# Fitting a Nanobody to a Polar Surface of a HicA Toxin

A protein surface made of loops and short strands poses a problem of compensation. Its charged side chains and exposed backbone groups are well solvated, so a binder must replace the hydrogen bonds of the water it displaces. The target here, a HicA-family addiction module toxin from Actinomycetes, presented such a surface.

Target sequence: MVSEEPTRSIIKRLKHASFTPTDAKGSHTKWTHRSGVSVTIPDGHRVISPGVVRQVNNAIEQSQRNQ

Starting nanobody (VHH) sequence: EVQLVESGGGLVQPGGSLRLSCAASGFTISDSHRIHWVRRAPGKGEELVARINPLTGVTYYADSVKGRFTISADISKNTAYLQMNSLRVEDTAVYYCAREELLESPDDPGPYPDHWGQGTLVTVSS

The two are predicted to dock like this:
């Protein structure tokens, strides 16, 4: 079970894991790893919901397995 | 208390350059989701020209300005900029900067530009 996480923290974790951001529609940013793994976050909010936090955790984990 | 003040507009010949500034007060520009540059030509609606996410640095440009305009933000000066090169007559417009606020809760409705500056006139003419 995961908690909410500040958007700034999510962005730092994605950058550290070598994801790169691109502009997405609405208030979202798409983060892509060279392995092909991607995740889209609603960075128009200061806090990211637990469901999206779980998606980020899974994306980072998956990107590390594909290194 | 939140204010955005545009400056740098003026009369310029086609092919010339101008740099617009958007000085922010009453908030820290890095606490915004996005800063927008929007223009309004006489008798036309608003056109999104460019936007920047000051936290990630990600930018967007309208096709009509790609390769000619560059948006940037200087956090230390609390100011956003629009560098306009290779100006054309059709770039003549009032240029506004606008703030898109970061929402506090994941449950809040989607963000919209909530504050606008007064605009600065850019005239491109021979």
């Amino acid at each position: 079970m995961v908690s909410e996480e500040p958007t700034r923290s999510i962005i730092k974790r994605l950058k550290h894991a070598s994801f790169t951001p691109t502009d997405a529609k609405g208030s979202h940013t798409k983060w892509t790893h060279r392995s092909g793994v991607s995740v889209t976050i609603p960075d128009g909010h200061r806090v990211i919901s637990p469901g999206v936090v779980r998606q980020v955790n899974n994306a980072i984990e998956q990107s590390q397995r594909n290194q | 208390e939140v204010q955005l003040v545009e400056s740098g507009g003026g009369l310029v010949q086609p092919g010339g350059s101008l740099r617009l500034s958007c000085a922010a007060s009453g908030f820290t520009i890095s606490d915004s989701h996005r800063i927008h540059w929007v223009r309004r030509a006489p008798g036309k609606g608003e056109e999104l020209v460019a936007r920047i996410n000051p936290l990630t640095g990600v930018t967007y440009y309208a096709d009509s300005v790609k390769g000619r305009f560059t948006i940037s933000a200087d956090i230390s000066k609390n100011t956003a900029y629009l560098q306009m090169n290779s100006l054309r007559v059709e770039d003549t417009a009032v240029y506004y900067c606008a703030r898109e606020e970061l929402l506090e809760s994941p449950d809040d409705p989607g963000p919209y530009p909530d504050h606008w500056g007064q605009g600065t006139l850019v005239t491109v003419s021979s």

Numbering ran sequentially along each chain, without an antibody scheme. Each trial introduced mutations into the binder's recognition loops (CDRs) and was compared with the baseline, the best design up to that point. All structures were computed, and every effect came from comparing predicted interfaces rather than from measurement.

## Trial 1: E104I/D108P

The CDR3 mutations E104I/D108P were computed to be unfavorable and were discarded. They exchanged two carboxylates for a branched hydrocarbon and a rigid ring. Neither the starting design nor the variant could be placed reliably on the target, so contacts offered no explanation.

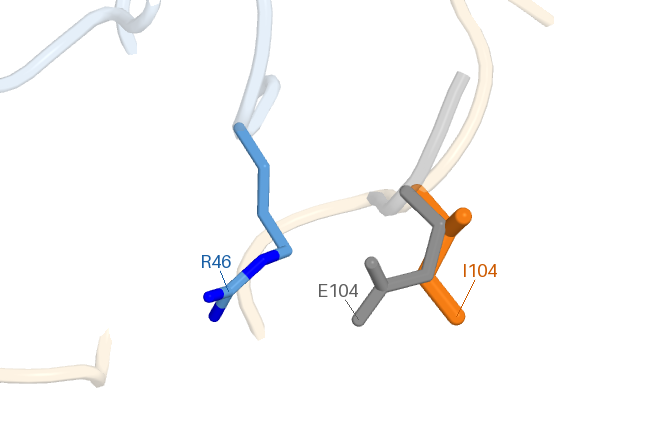
E104I is shown near target Arg46, with the old side chain in gray, the new one in orange and the target in blue. Each close-up shows one of several predicted models, with close polar atoms joined by dashes; only those that persist from model to model count as bonds in the text.

## Trial 2: L55I/T56L/L102H

Combining L55I/T56L in CDR2 with L102H in CDR3 gave a predicted loss, and the starting design remained the baseline. CDR2 became more hydrophobic and CDR3 more polar, but the binding mode stayed too uncertain to reveal a cause.

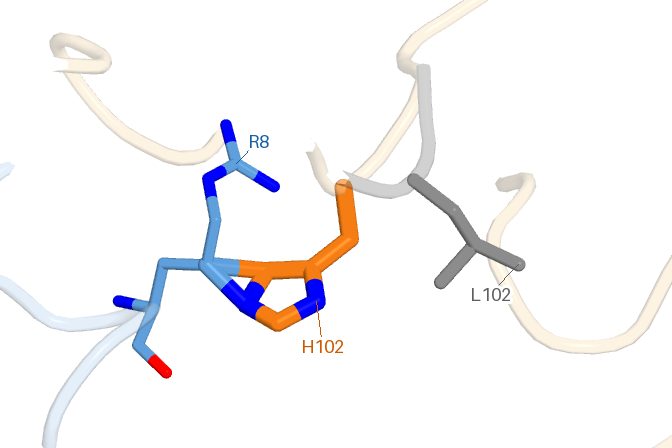
L102H is shown near target Arg8, with the old binder laid onto the new pose.

## Trial 3: H33Y/R34Y/E101P

H33Y/R34Y/E101P underperformed in silico and was set aside. Adjacent phenol rings in CDR1 and a backbone-restricting proline in CDR3 produced no well-defined complex.

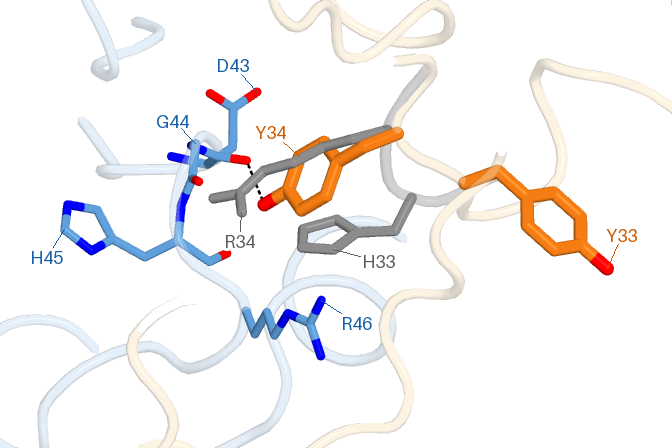
H33Y/R34Y is shown near target Asp43, Gly44, His45 and Arg46, with the old binder laid onto the new pose.

## Trial 4: H33Y/R34Y

With H33Y/R34Y alone, the nanobody was less likely to bind than the baseline, by the model, and the pair was dropped. The proline was therefore not needed for a loss, although the effects of the two tyrosines could not be separated.

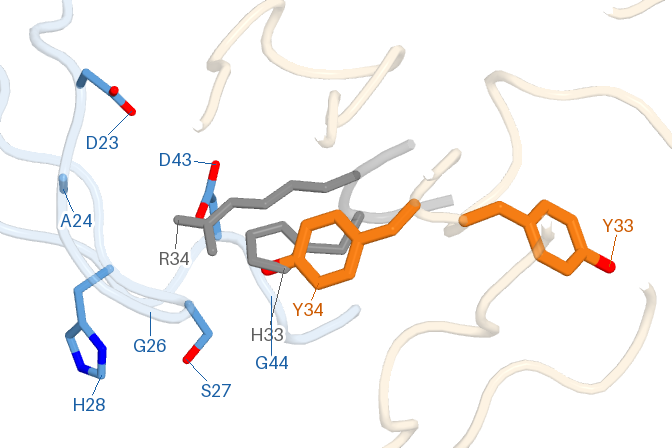
H33Y/R34Y is shown among target residues including Asp23, Ser27 and Asp43.

## Trial 5: D107Y/D108A

D107Y/D108A in CDR3 was predicted to strengthen binding and became the baseline. The nanobody now adopted a defined position, with its Tyr107 against target Ser49 and its Ala108 backbone hydrogen-bonded to target His45. Removing neighboring carboxylates may have lowered the cost of desolvating the loop, while the aromatic ring supplied packing surface. Neither mutation could be credited alone.

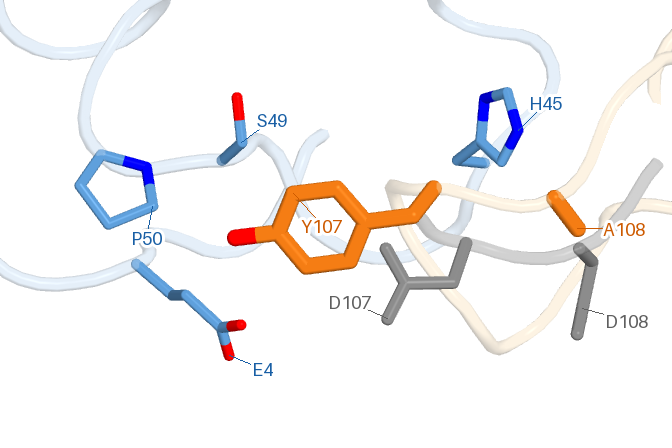
D107Y/D108A is shown with target Glu4, His45, Ser49 and Pro50.

## Trial 6: H33Y

The CDR1 mutation H33Y was predicted to weaken binding, so histidine stayed. Binder His33 had nestled against target Ser27, Asp43 and Gly44 and formed a hydrogen bond to Asp43. With tyrosine, the model no longer settled on a complex. The longer phenol probably could not reproduce the fit and bonding geometry of the compact imidazole.

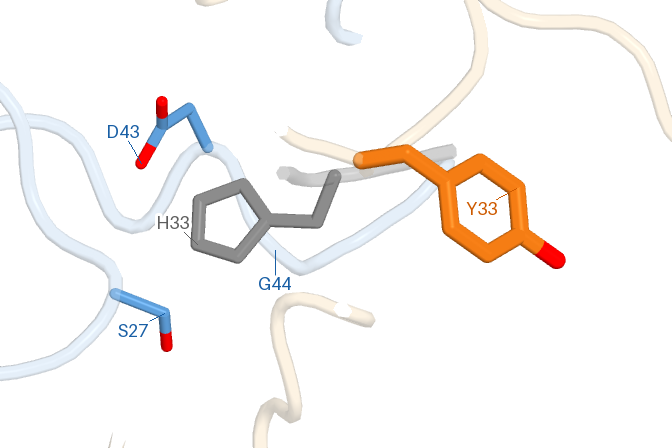
H33Y is shown with target Ser27, Asp43 and Gly44.

## Trial 7: G110L

G110L in CDR3 was computed to be about neutral and was not adopted. Binder Gly110 had only grazed target Ser27 and His45, whereas leucine rested against both. Elsewhere, binder His33, Tyr60 and Pro106 gained contacts with target Asp43, Asp23 and Val47, respectively, while the binder's Ser30 backbone lost its hydrogen bond to target Arg8. These shifts may have offset one another.

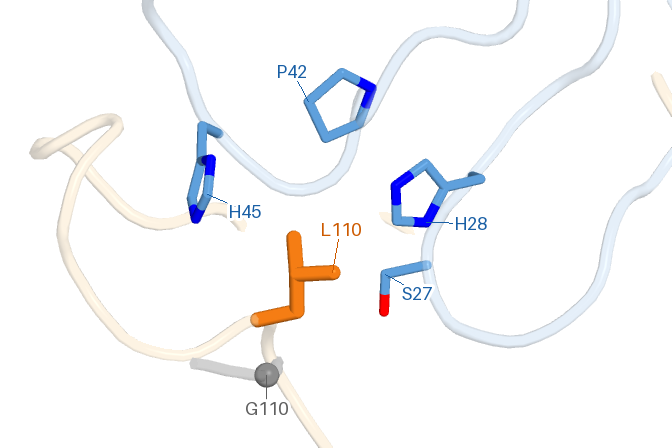
G110L is shown with target Ser27, His28, Pro42 and His45.

## Trial 8: L103P/A108D

L103P/A108D in CDR3 brought a predicted loss and was rejected. The binder's Leu103 backbone had paired with the backbone of target Gly44 and Arg46, and its Ala108 backbone had bonded to target His45. The variant had no dependable binding mode. Proline lacks an amide hydrogen and could have broken the pairing, while aspartate restored a charge removed earlier; either might have been responsible.

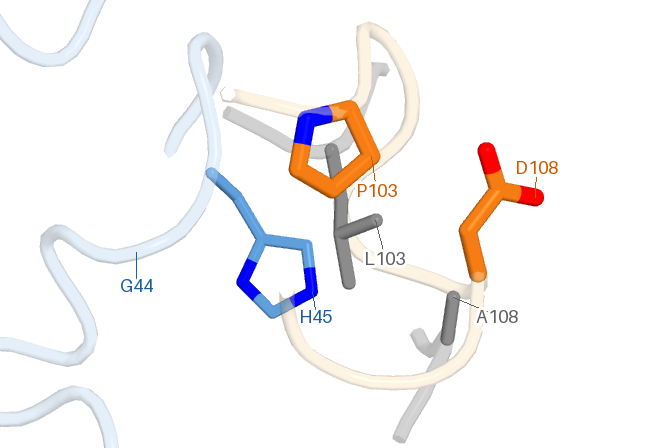
L103P/A108D is shown with target Gly44 and His45.

## Trial 9: R34K/A108S

R34K/A108S left predicted binding essentially unchanged, and the baseline stood. In CDR1, lysine preserved arginine's salt bridge to target Asp23. In CDR3, serine preserved the backbone hydrogen bond to target His45, consistent with an interaction that did not require alanine specifically.

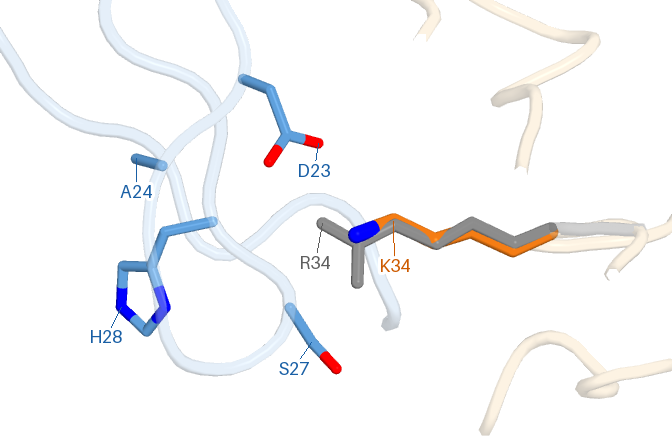
R34K is shown with target Asp23, Ala24, Ser27 and His28.

## Trial 10: S30P/P54I/P111G

S30P/P54I/P111G, with one mutation in each CDR, outperformed the baseline in silico and replaced it. Binder positions 30 and 111 kept their backbone hydrogen bonds to target Arg8 and Ser27, respectively, although Gly111 gave up proline's packing against target Ser27 and Gly44. Binder position 54 made no persistent contact before or after.

Elsewhere, binder Asn53 gained a hydrogen bond to target Thr29 and binder Pro106 met target Val47, while binder Arg34 lost its salt bridge. Redistributing prolines plausibly changed how the loops sat, but no single mutation was isolated.

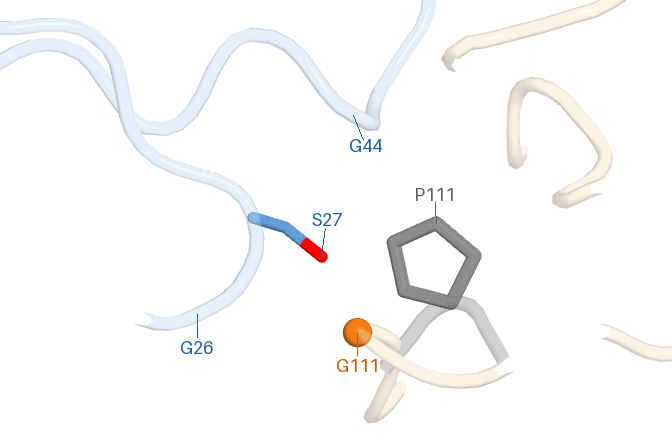
P111G is shown with target Gly26, Ser27 and Gly44.

## Trial 11: G110L

On this baseline, G110L yielded a predicted gain and was carried forward. Where glycine had merely brushed target Ser27, leucine lay across Ser27, Pro42, Gly44 and His45. New hydrogen bonds joined binder His33 to the target's Gly44 backbone and the binder's Pro106 backbone to target His45, although binder Leu103 no longer packed against that histidine.

The same mutation had been neutral in trial 7. The intervening changes, perhaps especially the flexible Gly111 next door, may have let leucine settle more fully onto the target.

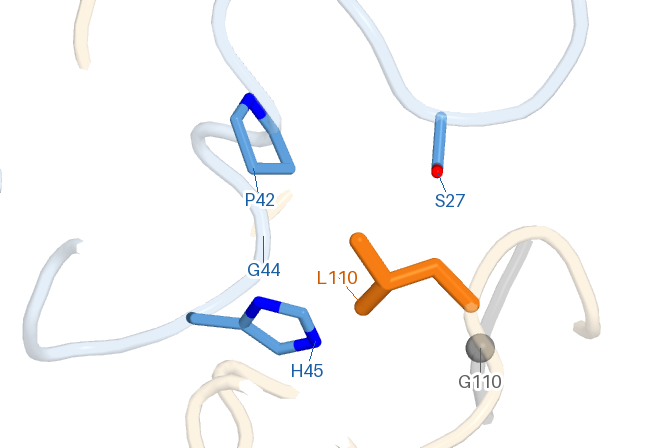
G110L is shown with target Ser27, Pro42, Gly44 and His45.

## Trial 12: E100R

The CDR3 charge reversal E100R was computed to be unfavorable and was not kept. Neither side chain contacted the target consistently, which suggested an indirect effect. Binder Arg34 acquired bonds to target His28, Thr29 and Asp43, while binder His33 lost its hydrogen bond to Asp43. The links from binder Pro30 and Asp31 to target Arg8 and Arg46 also disappeared, so the added positive charge may have disturbed CDR1.

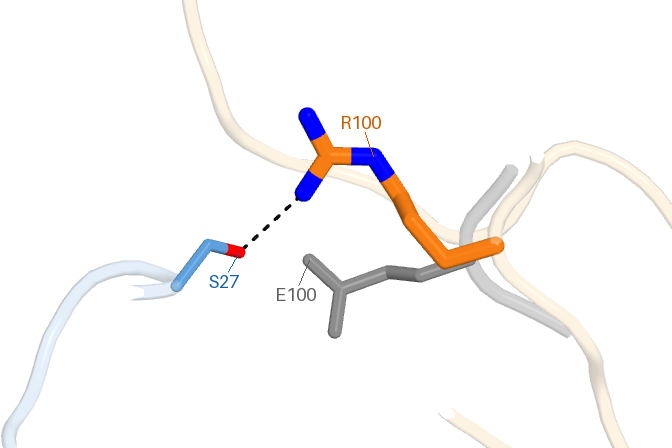
E100R is shown near target Ser27.

## Trial 13: Y112G

Y112G in CDR3 performed on a par with the baseline in silico, and tyrosine was retained. The ring had made no lasting target contact, and glycine only skimmed target Ser27. Added contacts from binder Arg34 to target Ala24 and from binder Leu103 to target His45 brought no net benefit.

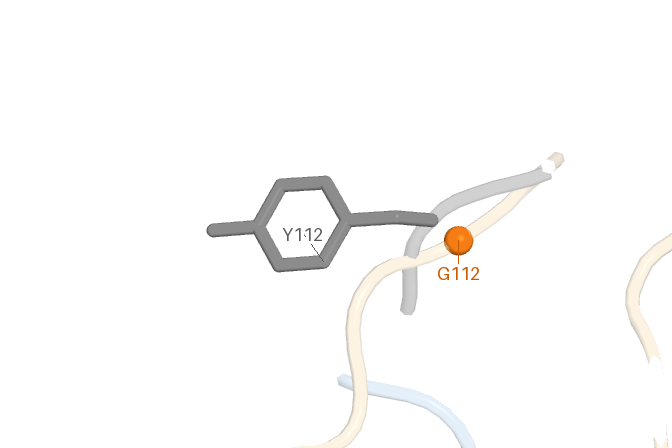
Y112G is shown with no target residue close enough to be drawn.

## Trial 14: L102Y

L102Y in CDR3 made little predicted difference and was left out. Both side chains lay against target Gly44 and Arg46, suggesting that aliphatic or aromatic bulk could serve. Binder Pro30, Asp31 and His33 lost polar links to target Arg8, Arg46 and Asp43, respectively, without an evident net penalty.

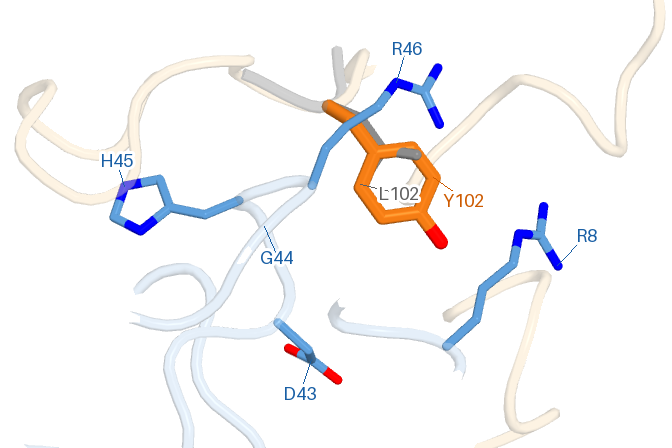
L102Y is shown among target residues including Arg8, Gly44 and Arg46.

## Trial 15: D31W/E104W

D31W/E104W caused a large predicted loss and was discarded. Asp31 in CDR1 and Glu104 in CDR3 had both formed salt bridges with target Arg46, and Glu104 had also packed against it. With bulky, neutral indoles in their place, no reliable complex emerged. Lost charge pairing was a likely cause, although crowding could have contributed.

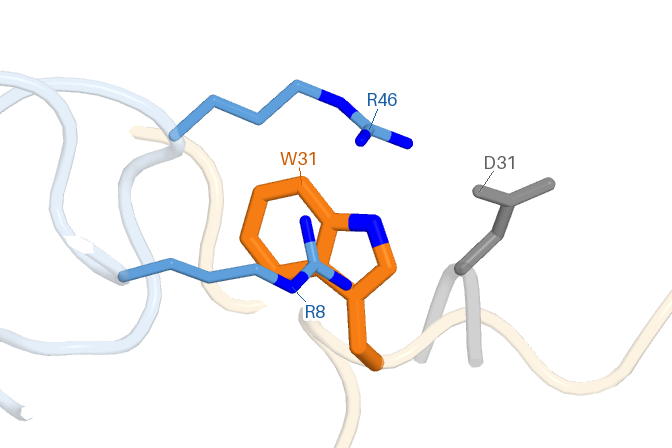
D31W is shown near target Arg8 and Arg46, with the variant laid onto the earlier design's pose.

## Trial 16: P30S

After the CDR1 reversion P30S, the nanobody was about as likely to bind, by the model, and proline stayed. The backbone hydrogen bond to target Arg8 vanished, but binder Asp31 switched from target Arg46 to Arg8. Likewise, binder Arg34 engaged target Asp43 as binder His33 released it. CDR1 appeared to have alternative polar arrangements of similar value.

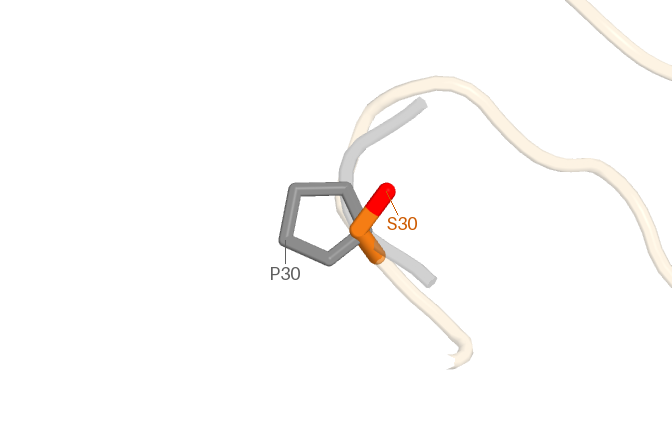
P30S is shown with no target residue within drawing range.

## Trial 17: L55G

L55G in CDR2 was roughly neutral in silico and was not carried forward. Leucine's packing against target Ile11 dwindled to a glancing touch, while hydrogen bonds from CDR1 were redistributed. The hydrophobic contact seemed either minor or replaceable.

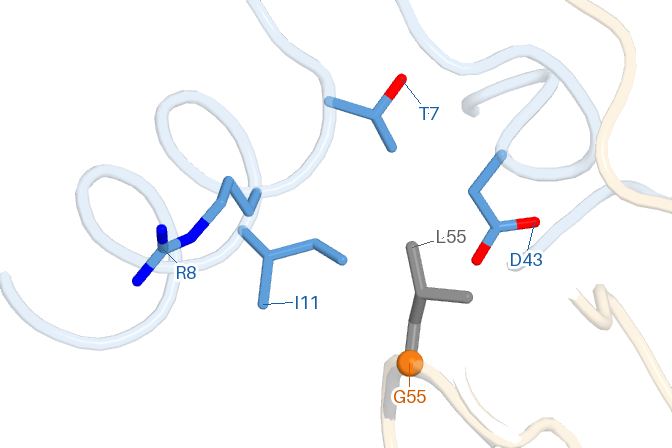
L55G is shown with target Thr7, Arg8, Ile11 and Asp43.

## Trial 18: R34Y

R34Y in CDR1 was computed to be favorable and entered the baseline. In the preceding baseline, binder Arg34 had again formed a salt bridge with target Asp23, along with a hydrogen bond to the target's Gly26 backbone. Tyrosine instead hydrogen-bonded to Asp23 and leaned against target Ser27.

The phenol may have satisfied the carboxylate while adding packing at a lower desolvation cost. Its earlier appearances had always included H33Y, which was unfavorable alone, and had been in a different background.

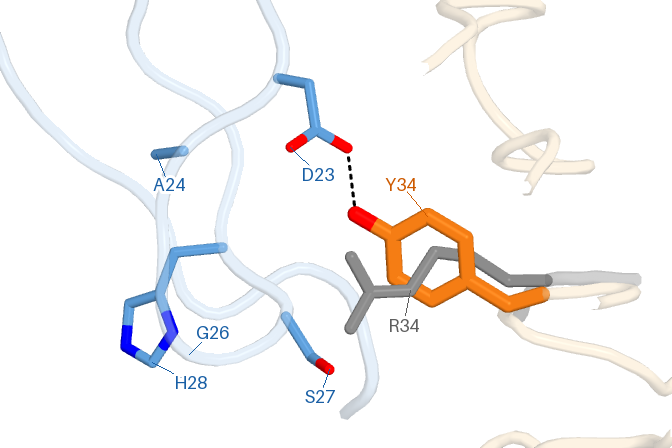
R34Y is shown with target Asp23, Ala24, Gly26, Ser27 and His28.

## Trial 19: V58H/E104Q/L110N

V58H/E104Q/L110N was predicted to weaken binding greatly and was rejected. Val58 in CDR2 had covered target Pro21, Thr22 and Asp23. In CDR3, Glu104 had paired with target Arg46, and Leu110 had rested on target Pro42, Gly44 and His45. The variant could not be positioned with confidence. Neutralizing the acid and making both hydrophobic side chains polar probably undermined several regions at once, in unknown proportions.

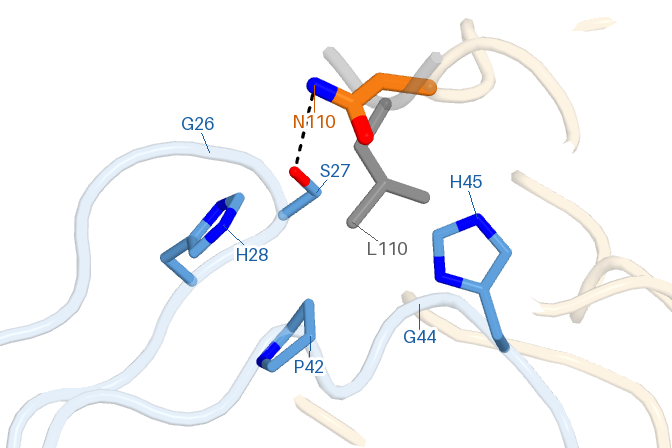
L110N is shown among target residues including Ser27, Pro42, Gly44 and His45.

## The resulting design

The best design was that of trial 18, carrying S30P/R34Y/P54I/D107Y/D108A/G110L/P111G. It far outperformed the starting nanobody in silico, although its interface was predicted with only moderate confidence.

Final sequence: EVQLVESGGGLVQPGGSLRLSCAASGFTIPDSHYIHWVRRAPGKGEELVARINILTGVTYYADSVKGRFTISADISKNTAYLQMNSLRVEDTAVYYCAREELLESPYAPLGYPDHWGQGTLVTVSS

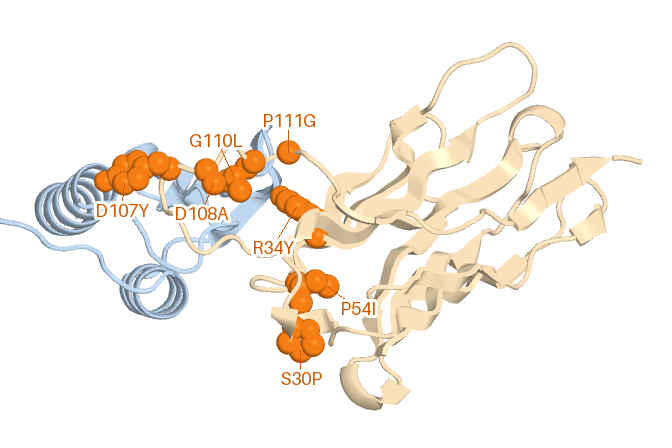
The final complex is shown with the target in pale blue, the binder in pale orange and the side chains that differ from the start as orange spheres.

## What the predictions favored

The predictions favored a CDR3 fitted closely to the target segment from Pro42 to Ser49. Binder Leu103 supplied backbone pairing, and the backbones of binder Pro106 and Ala108 bonded to target His45. Around these bonds, the preferred binder had leucine or tyrosine at 102, tyrosine at 107 together with a small uncharged residue at 108, and leucine at 110, which helped only after S30P/P54I/P111G. Acidic binder residues at 104 and 31 complemented target Arg46, although the bridge from Asp31 could be lost without a net penalty.

In CDR1, the model preferred compact histidine at 33, facing target Asp43, and tyrosine at 34, contacting target Asp23 and Ser27. CDR2 completed the interface, with binder Arg51, Val58 and Tyr60 around target Asp23 and binder Asn53 bonded to target Thr29 and Asp43; none of these was tested alone.

The predictions argued against tyrosine at binder position 33 and arginine at 100. Evidence from combined mutations also discouraged proline at 103, aspartate at 108, removal of the acids facing target Arg46, and polar replacements at binder positions 58 and 110.